Mutating a minibinder against a Ferrimicrobium acetyltransferase

The target is a GNAT family acetyltransferase from Ferrimicrobium.

Target sequence: MTIRTYAVDRTPPDFHDWIPEISPEERLVVAYYNDIPAGLIRFTARAPEAEVTFHFVQPELRDLGIGEQLLEEAIAVAKRARCSAFYGWVSPGDRVAKLTYEAQGFRSDKIRVRRDIEL

Starting binder: MSPETRRKLKAANERFLAKLDILKKRHERNLARVAGDREESRKLDRAHKKNLYEALARLRQEKAEILKAAQ

This is the structural model for those sequences.
Amino acid sequence: MTIRTYAVDRTPPDFHDWIPEISPEERLVVAYYNDIPAGLIRFTARAPEAEVTFHFVQPELRDLGIGEQLLEEAIAVAKRARCSAFYGWVSPGDRVAKLTYEAQGFRSDKIRVRRDIEL
Amino acid sequence: MSPETRRKLKAANERFLAKLDILKKRHERNLARVAGDREESRKLDRAHKKNLYEALARLRQEKAEILKAAQ
């Protein structure tokens, strides 16, 4: 099988360059593509809510469904943790990330607005 | 980015993905030849991992050269 995802309780050595370790309140799912480390998703899952805190797929392995599969596994973890909502974050103009979330059933619900204050 | 540069980068990536498939199939054949020998299997696993990382490193180098040439 081409893509394999694993929910883990500590960062495997192959993924240390991206996330050297996670804190006790964090959850991690990692992915391999044909045995090469391909990406990961880090999130919190404290009922009733889960929230993505980091989501990355190697550029060379994008558009292969890896990002979506990482989210799918993270959602399964959150469901087992009794979360009824899962939040993710997309920068304005990041159409690829937005489409990845939408493919997994996410919908926008609020827009964060920002003003810089000159000090 | 020019369409030509984009095509070259995509082609390099496609060759890399095909290489990963070849390496996976080779590794499966090699493991079958030593089935049941845990020490030999671990040696093959280490060699396979090295081959995967080398293939990724070569792709990254090729992409860097493609981008440099497009400067």

All structures and binding effects described here are predicted by computation, not measured at the bench.

The first candidate is Y53P, with the starting binder as the reference. Tyr53, in the binder's second helix, hydrogen-bonds to the target's Asp14 and rests against its Pro37. The candidate is expected to be a much weaker binder. Proline makes no lasting target contact, and the binder's His48 stops packing against target Asp35. Besides removing the ring and hydroxyl, proline probably distorts the helix.

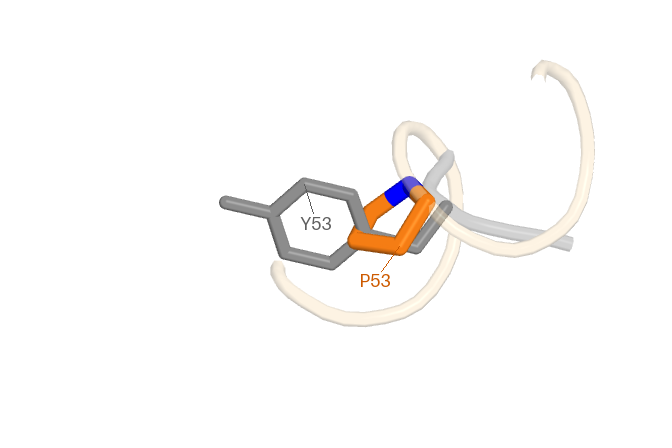
Y53P with the old binder overlaid on the new pose, colored with the old side chain gray, the new one orange and target residues blue, though none is near enough to appear here. These views use one predicted model apiece and draw its polar contacts as dashes; some don't hold up in repeat predictions, and the text doesn't count them.

L59M changes a second-helix leucine that lies against the target's Glu60. A much weaker binder is predicted, and no reliable bound arrangement emerges. Methionine is also hydrophobic, so leucine's compact, branched shape may be what matters.

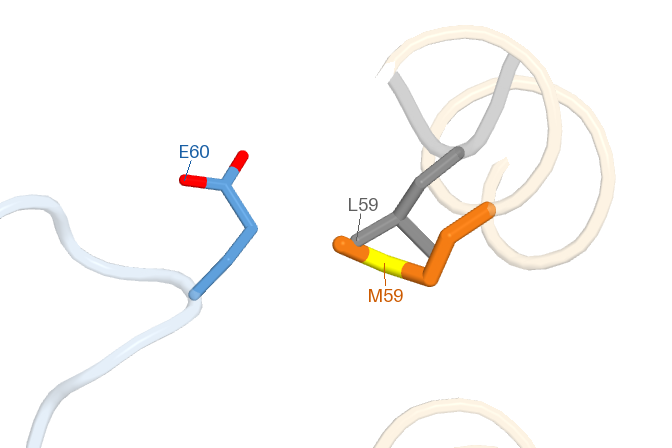
L59M beside target Glu60.

L20F moves to the first helix, where Leu20 contacts the target's Tyr33. This candidate is expected to bind far more weakly. Its placement on the target is uncertain; a rigid ring may not fit the space leucine fills.

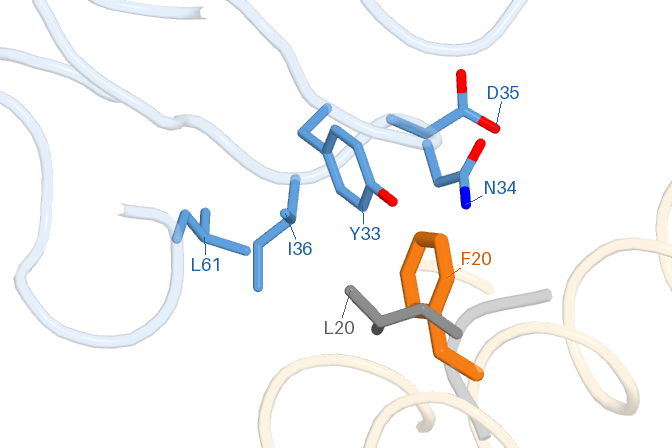
L20F overlaid on the reference pose, with target Tyr33, Asn34, Asp35, Ile36 and Leu61.

L20M offers a flexible chain for the same contact with Tyr33. Predicted binding again falls sharply, with no dependable model of the complex. Since neither hydrophobic replacement serves, the site seems to select for shape.

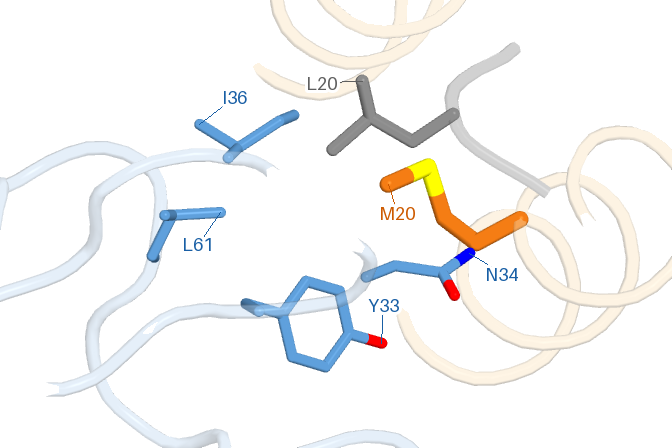
L20M among target Tyr33, Asn34, Ile36 and Leu61.

R60Y replaces a second-helix arginine that hydrogen-bonds to the target's Gln58 and both packs and forms a salt bridge with its Glu60. The expectation is a much weaker binder. The binding mode is unresolved, but tyrosine cannot supply the positive charge that likely holds the glutamate.

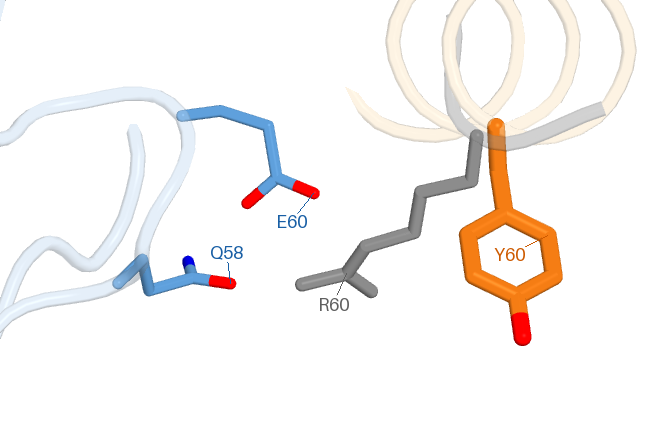
R60Y overlaid on the reference pose, near target Gln58 and Glu60.

Y53K puts lysine in place of the tyrosine that touches target Asp14 and Pro37. It is expected to be a far weaker binder, and it cannot be placed with confidence. Lysine could in principle pair with the aspartate, so the result suggests that charge is no substitute for the ring and its hydroxyl.

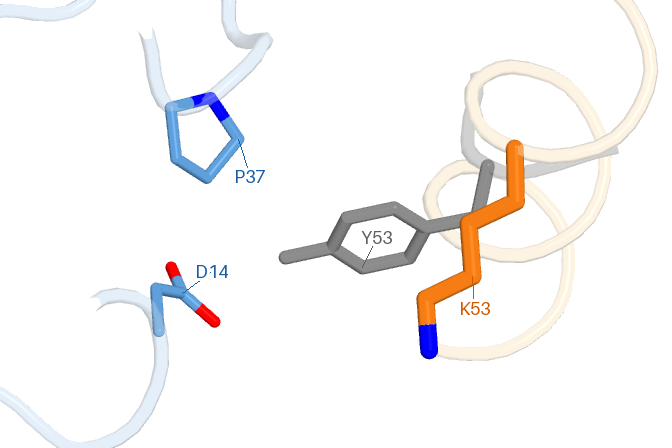
Y53K with target Asp14 and Pro37.

L56V shortens a second-helix leucine that sits against the target's Ile36 and Glu60. Binding is predicted to be much weaker, with no trustworthy pose. Valine may fall short of these partners, and branching next to the backbone suits a helix less well.

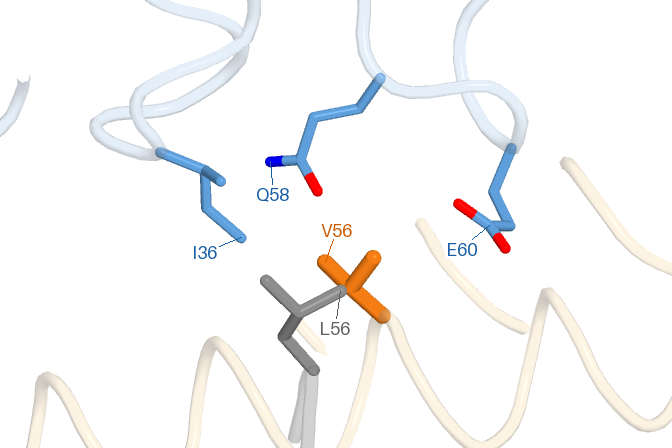
L56V with target Ile36, Gln58 and Glu60.

Y53T tries a small hydroxyl-bearing residue where tyrosine reaches target Asp14 and Pro37. A much weaker binder is expected. Thr53 has no persistent contact, and packing is also lost between binder Asn13 and target Glu60 and between binder His48 and target Asp35. A hydroxyl this close to the backbone probably cannot span the gap.

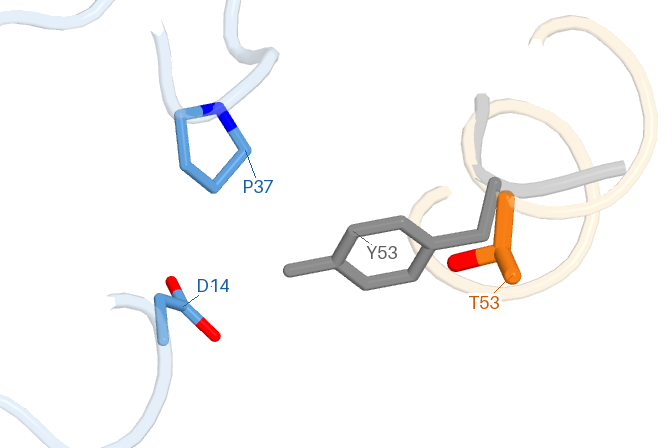
Y53T near target Asp14 and Pro37.

K49H alters the second-helix lysine that forms a salt bridge with the target's Asp14. Expected binding drops far below the reference, and the complex is poorly defined. Histidine is shorter and mostly uncharged at neutral pH, so it is unlikely to maintain the ion pair.

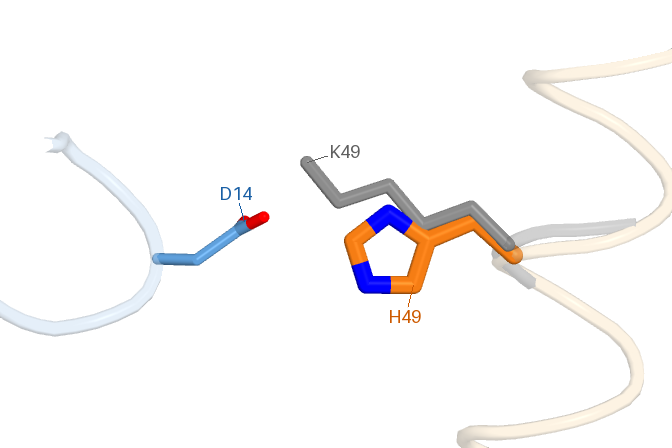
K49H overlaid on the reference pose, beside target Asp14.

L56T places a small polar residue where leucine contacts target Ile36 and Glu60. This too is expected to be a much weaker binder. No convincing pose is found; threonine presumably shares valine's short reach while offering less nonpolar surface.

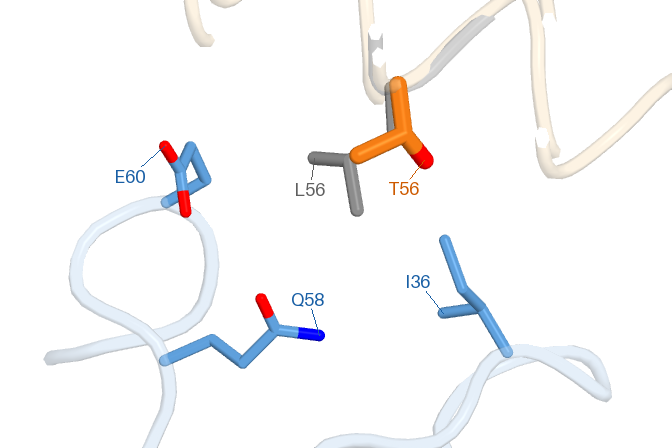
L56T overlaid on the reference pose, with target Ile36, Gln58 and Glu60.

L56S trims that leucine, with its Ile36 and Glu60 contacts, to serine. The prediction is far weaker binding, again without a settled pose. Together, valine, threonine and serine suggest that position 56 needs leucine's length and hydrophobic bulk.

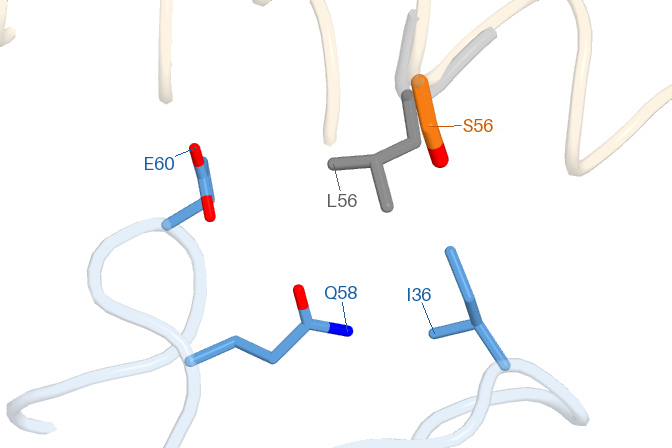
L56S overlaid on the reference pose, with target Ile36, Gln58 and Glu60.

L52A shrinks a second-helix leucine that presses against the target's Asp35. The candidate is expected to be a stronger binder and becomes the reference. Ala52 contacts the target's Ile36 instead. The methyl group may let the helix settle against a nonpolar partner without crowding a charged one, and alanine is a good helix former.

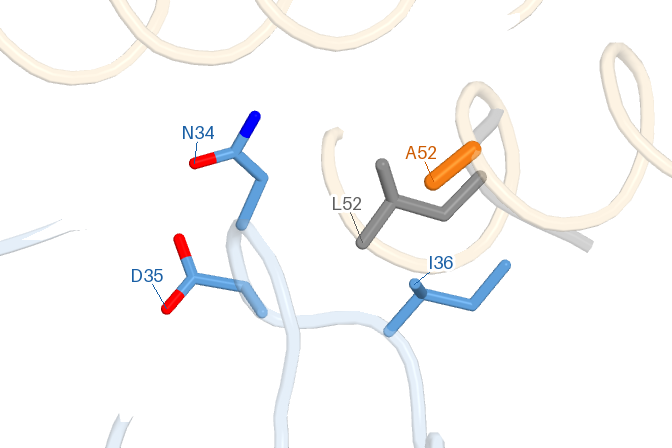
L52A with target Asn34, Asp35 and Ile36.

E28D, added to L52A, shortens a first-helix glutamate that has no consistent contact with the target. Predicted binding strengthens, making L52A/E28D the reference. Asp28 lies near the target's Asp35, a pairing of like charges that would ordinarily repel. The contacts do not explain this gain.

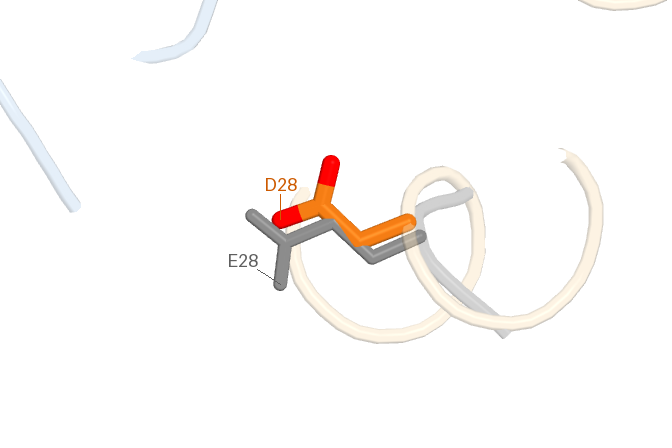
E28D, with no target residue near enough to be drawn.

F16Y adds a hydroxyl to a first-helix phenylalanine that only grazes the target's Glu60 and Leu61. A stronger binder is expected, and L52A/E28D/F16Y is carried forward. Tyr16 hydrogen-bonds to target Gln58 and packs against Glu60. Elsewhere, binder His27 gains packing with target Asp35 and binder Lys49 with target Asp14, while binder Tyr53 leaves Pro37 and binder Arg60 gives up its hydrogen bond to Gln58. The hydroxyl plausibly anchors the ring on this polar loop, though the wider shift may also contribute.

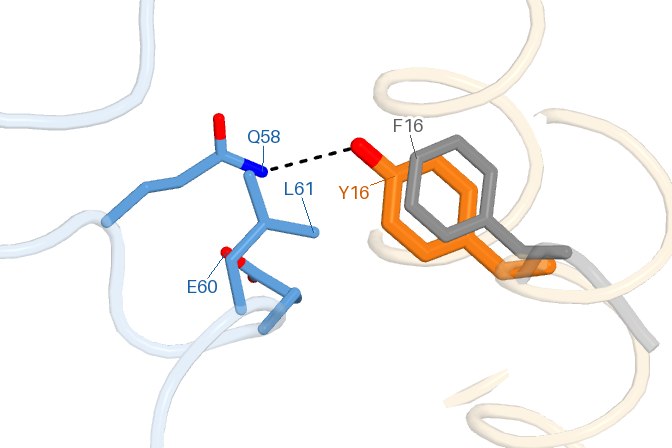
F16Y with target Gln58, Glu60 and Leu61.

R60H exchanges the arginine that, in this reference, forms a salt bridge with the target's Glu60. The candidate is expected to be a weaker binder, so the reference stays. His60 hydrogen-bonds to the same glutamate, which probably compensates only partly for the ion pair. Like tyrosine here, it lacks a dependable positive charge.

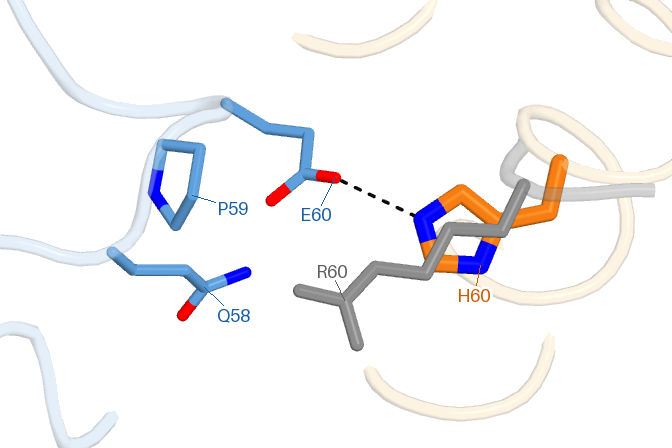
R60H with target Gln58, Pro59 and Glu60.

H27R lengthens a first-helix histidine that lies against the target's Asp35. Binding is expected to be much weaker. Arg27 does form a salt bridge with Asp35, and binder Arg60 regains its hydrogen bond to target Gln58. However, binder Tyr16 loses its own bond to Gln58, and binder Lys24 no longer packs against Asp35. The new ion pair seems to unsettle more useful contacts.

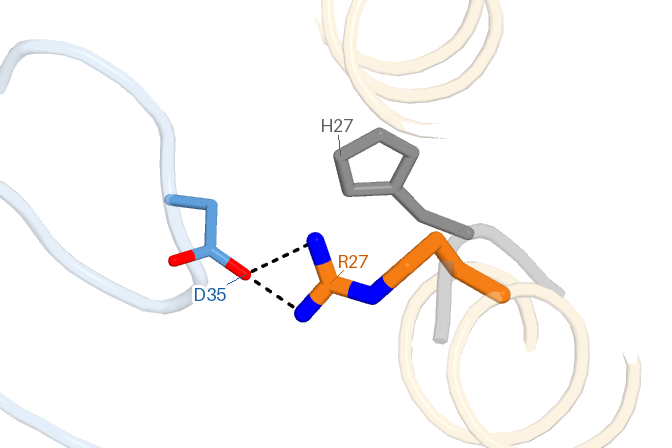
H27R beside target Asp35.

K49E reverses the charge of the lysine that now both packs and pairs with the target's Asp14. A far weaker binder is predicted. The pose is unreliable, but trading attraction to the aspartate for repulsion is a likely cause.

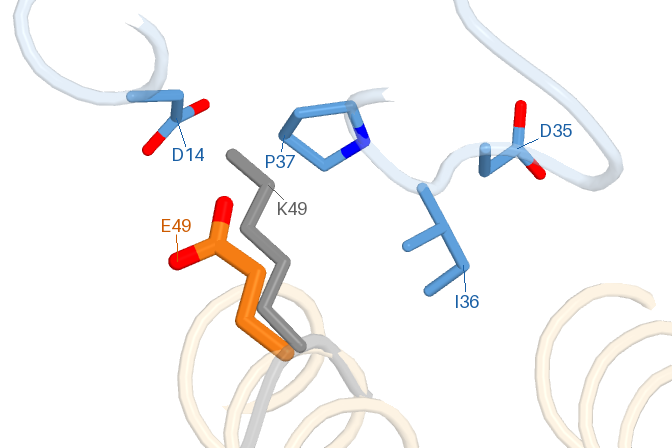
K49E overlaid on the reference pose, with target Asp14, Asp35, Ile36 and Pro37.

K49F substitutes an aromatic ring for the lysine paired with target Asp14. It is expected to be a much weaker binder, and no credible complex results. Histidine, glutamate and phenylalanine all give up a full positive charge, which points to the salt bridge as this position's main contribution.

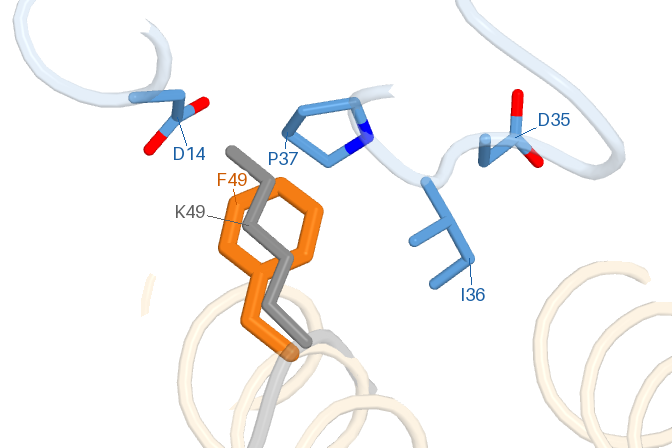
K49F overlaid on the reference pose, with target Asp14, Asp35, Ile36 and Pro37.

The best design overall is L52A/E28D/F16Y. Its interface is modelled with confidence, and it is expected to be a much stronger binder than the starting design.

Final binder: MSPETRRKLKAANERYLAKLDILKKRHDRNLARVAGDREESRKLDRAHKKNAYEALARLRQEKAEILKAAQ

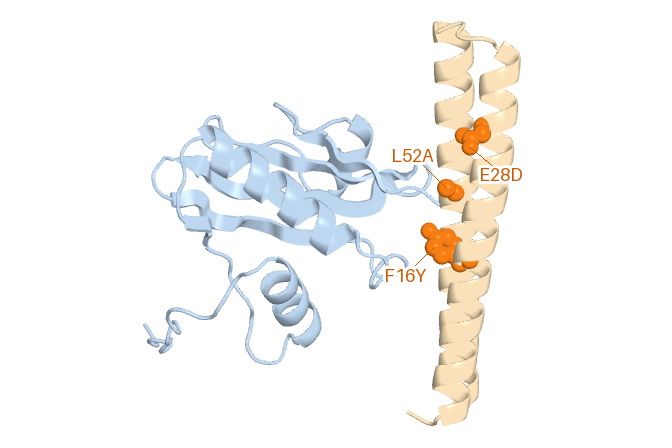
The final complex, with the target pale blue, the binder pale orange and the mutated side chains as orange spheres.

The predictions favor a binder that meets this target's acidic residues with well-placed positive charges. Binder Lys49 pairs with target Asp14, and binder Arg60 with target Glu60; every replacement tried for either is predicted to weaken binding. Binder Lys24 pairs with target Asp35, flanked by binder His27 and His48. An extra arginine at position 27 is disfavored, so a new salt bridge is not automatically a gain.

The favored nonpolar contacts are specific in size and shape: binder Leu20 against target Tyr33, binder Leu56 and Leu59 along the target loop bearing Glu60, and a small alanine at binder position 52 against target Ile36. Tyrosine is preferred to phenylalanine at binder position 16, where it reaches target Gln58. Binder Asn13, Leu17 and Asp21 also contact the target, at Glu60, Leu64 and Asn34 respectively, but their preferences are untested.

The predictions also favor Asp28, for reasons the contacts leave unclear, and keeping Tyr53, although it has no steady contact in the final model and was varied only in the starting binder. They argue against removing the charges at binder positions 49 and 60, shortening Leu56, swapping Leu20 or Leu59 for the other hydrophobic residues tried, and putting proline into the second helix at position 53.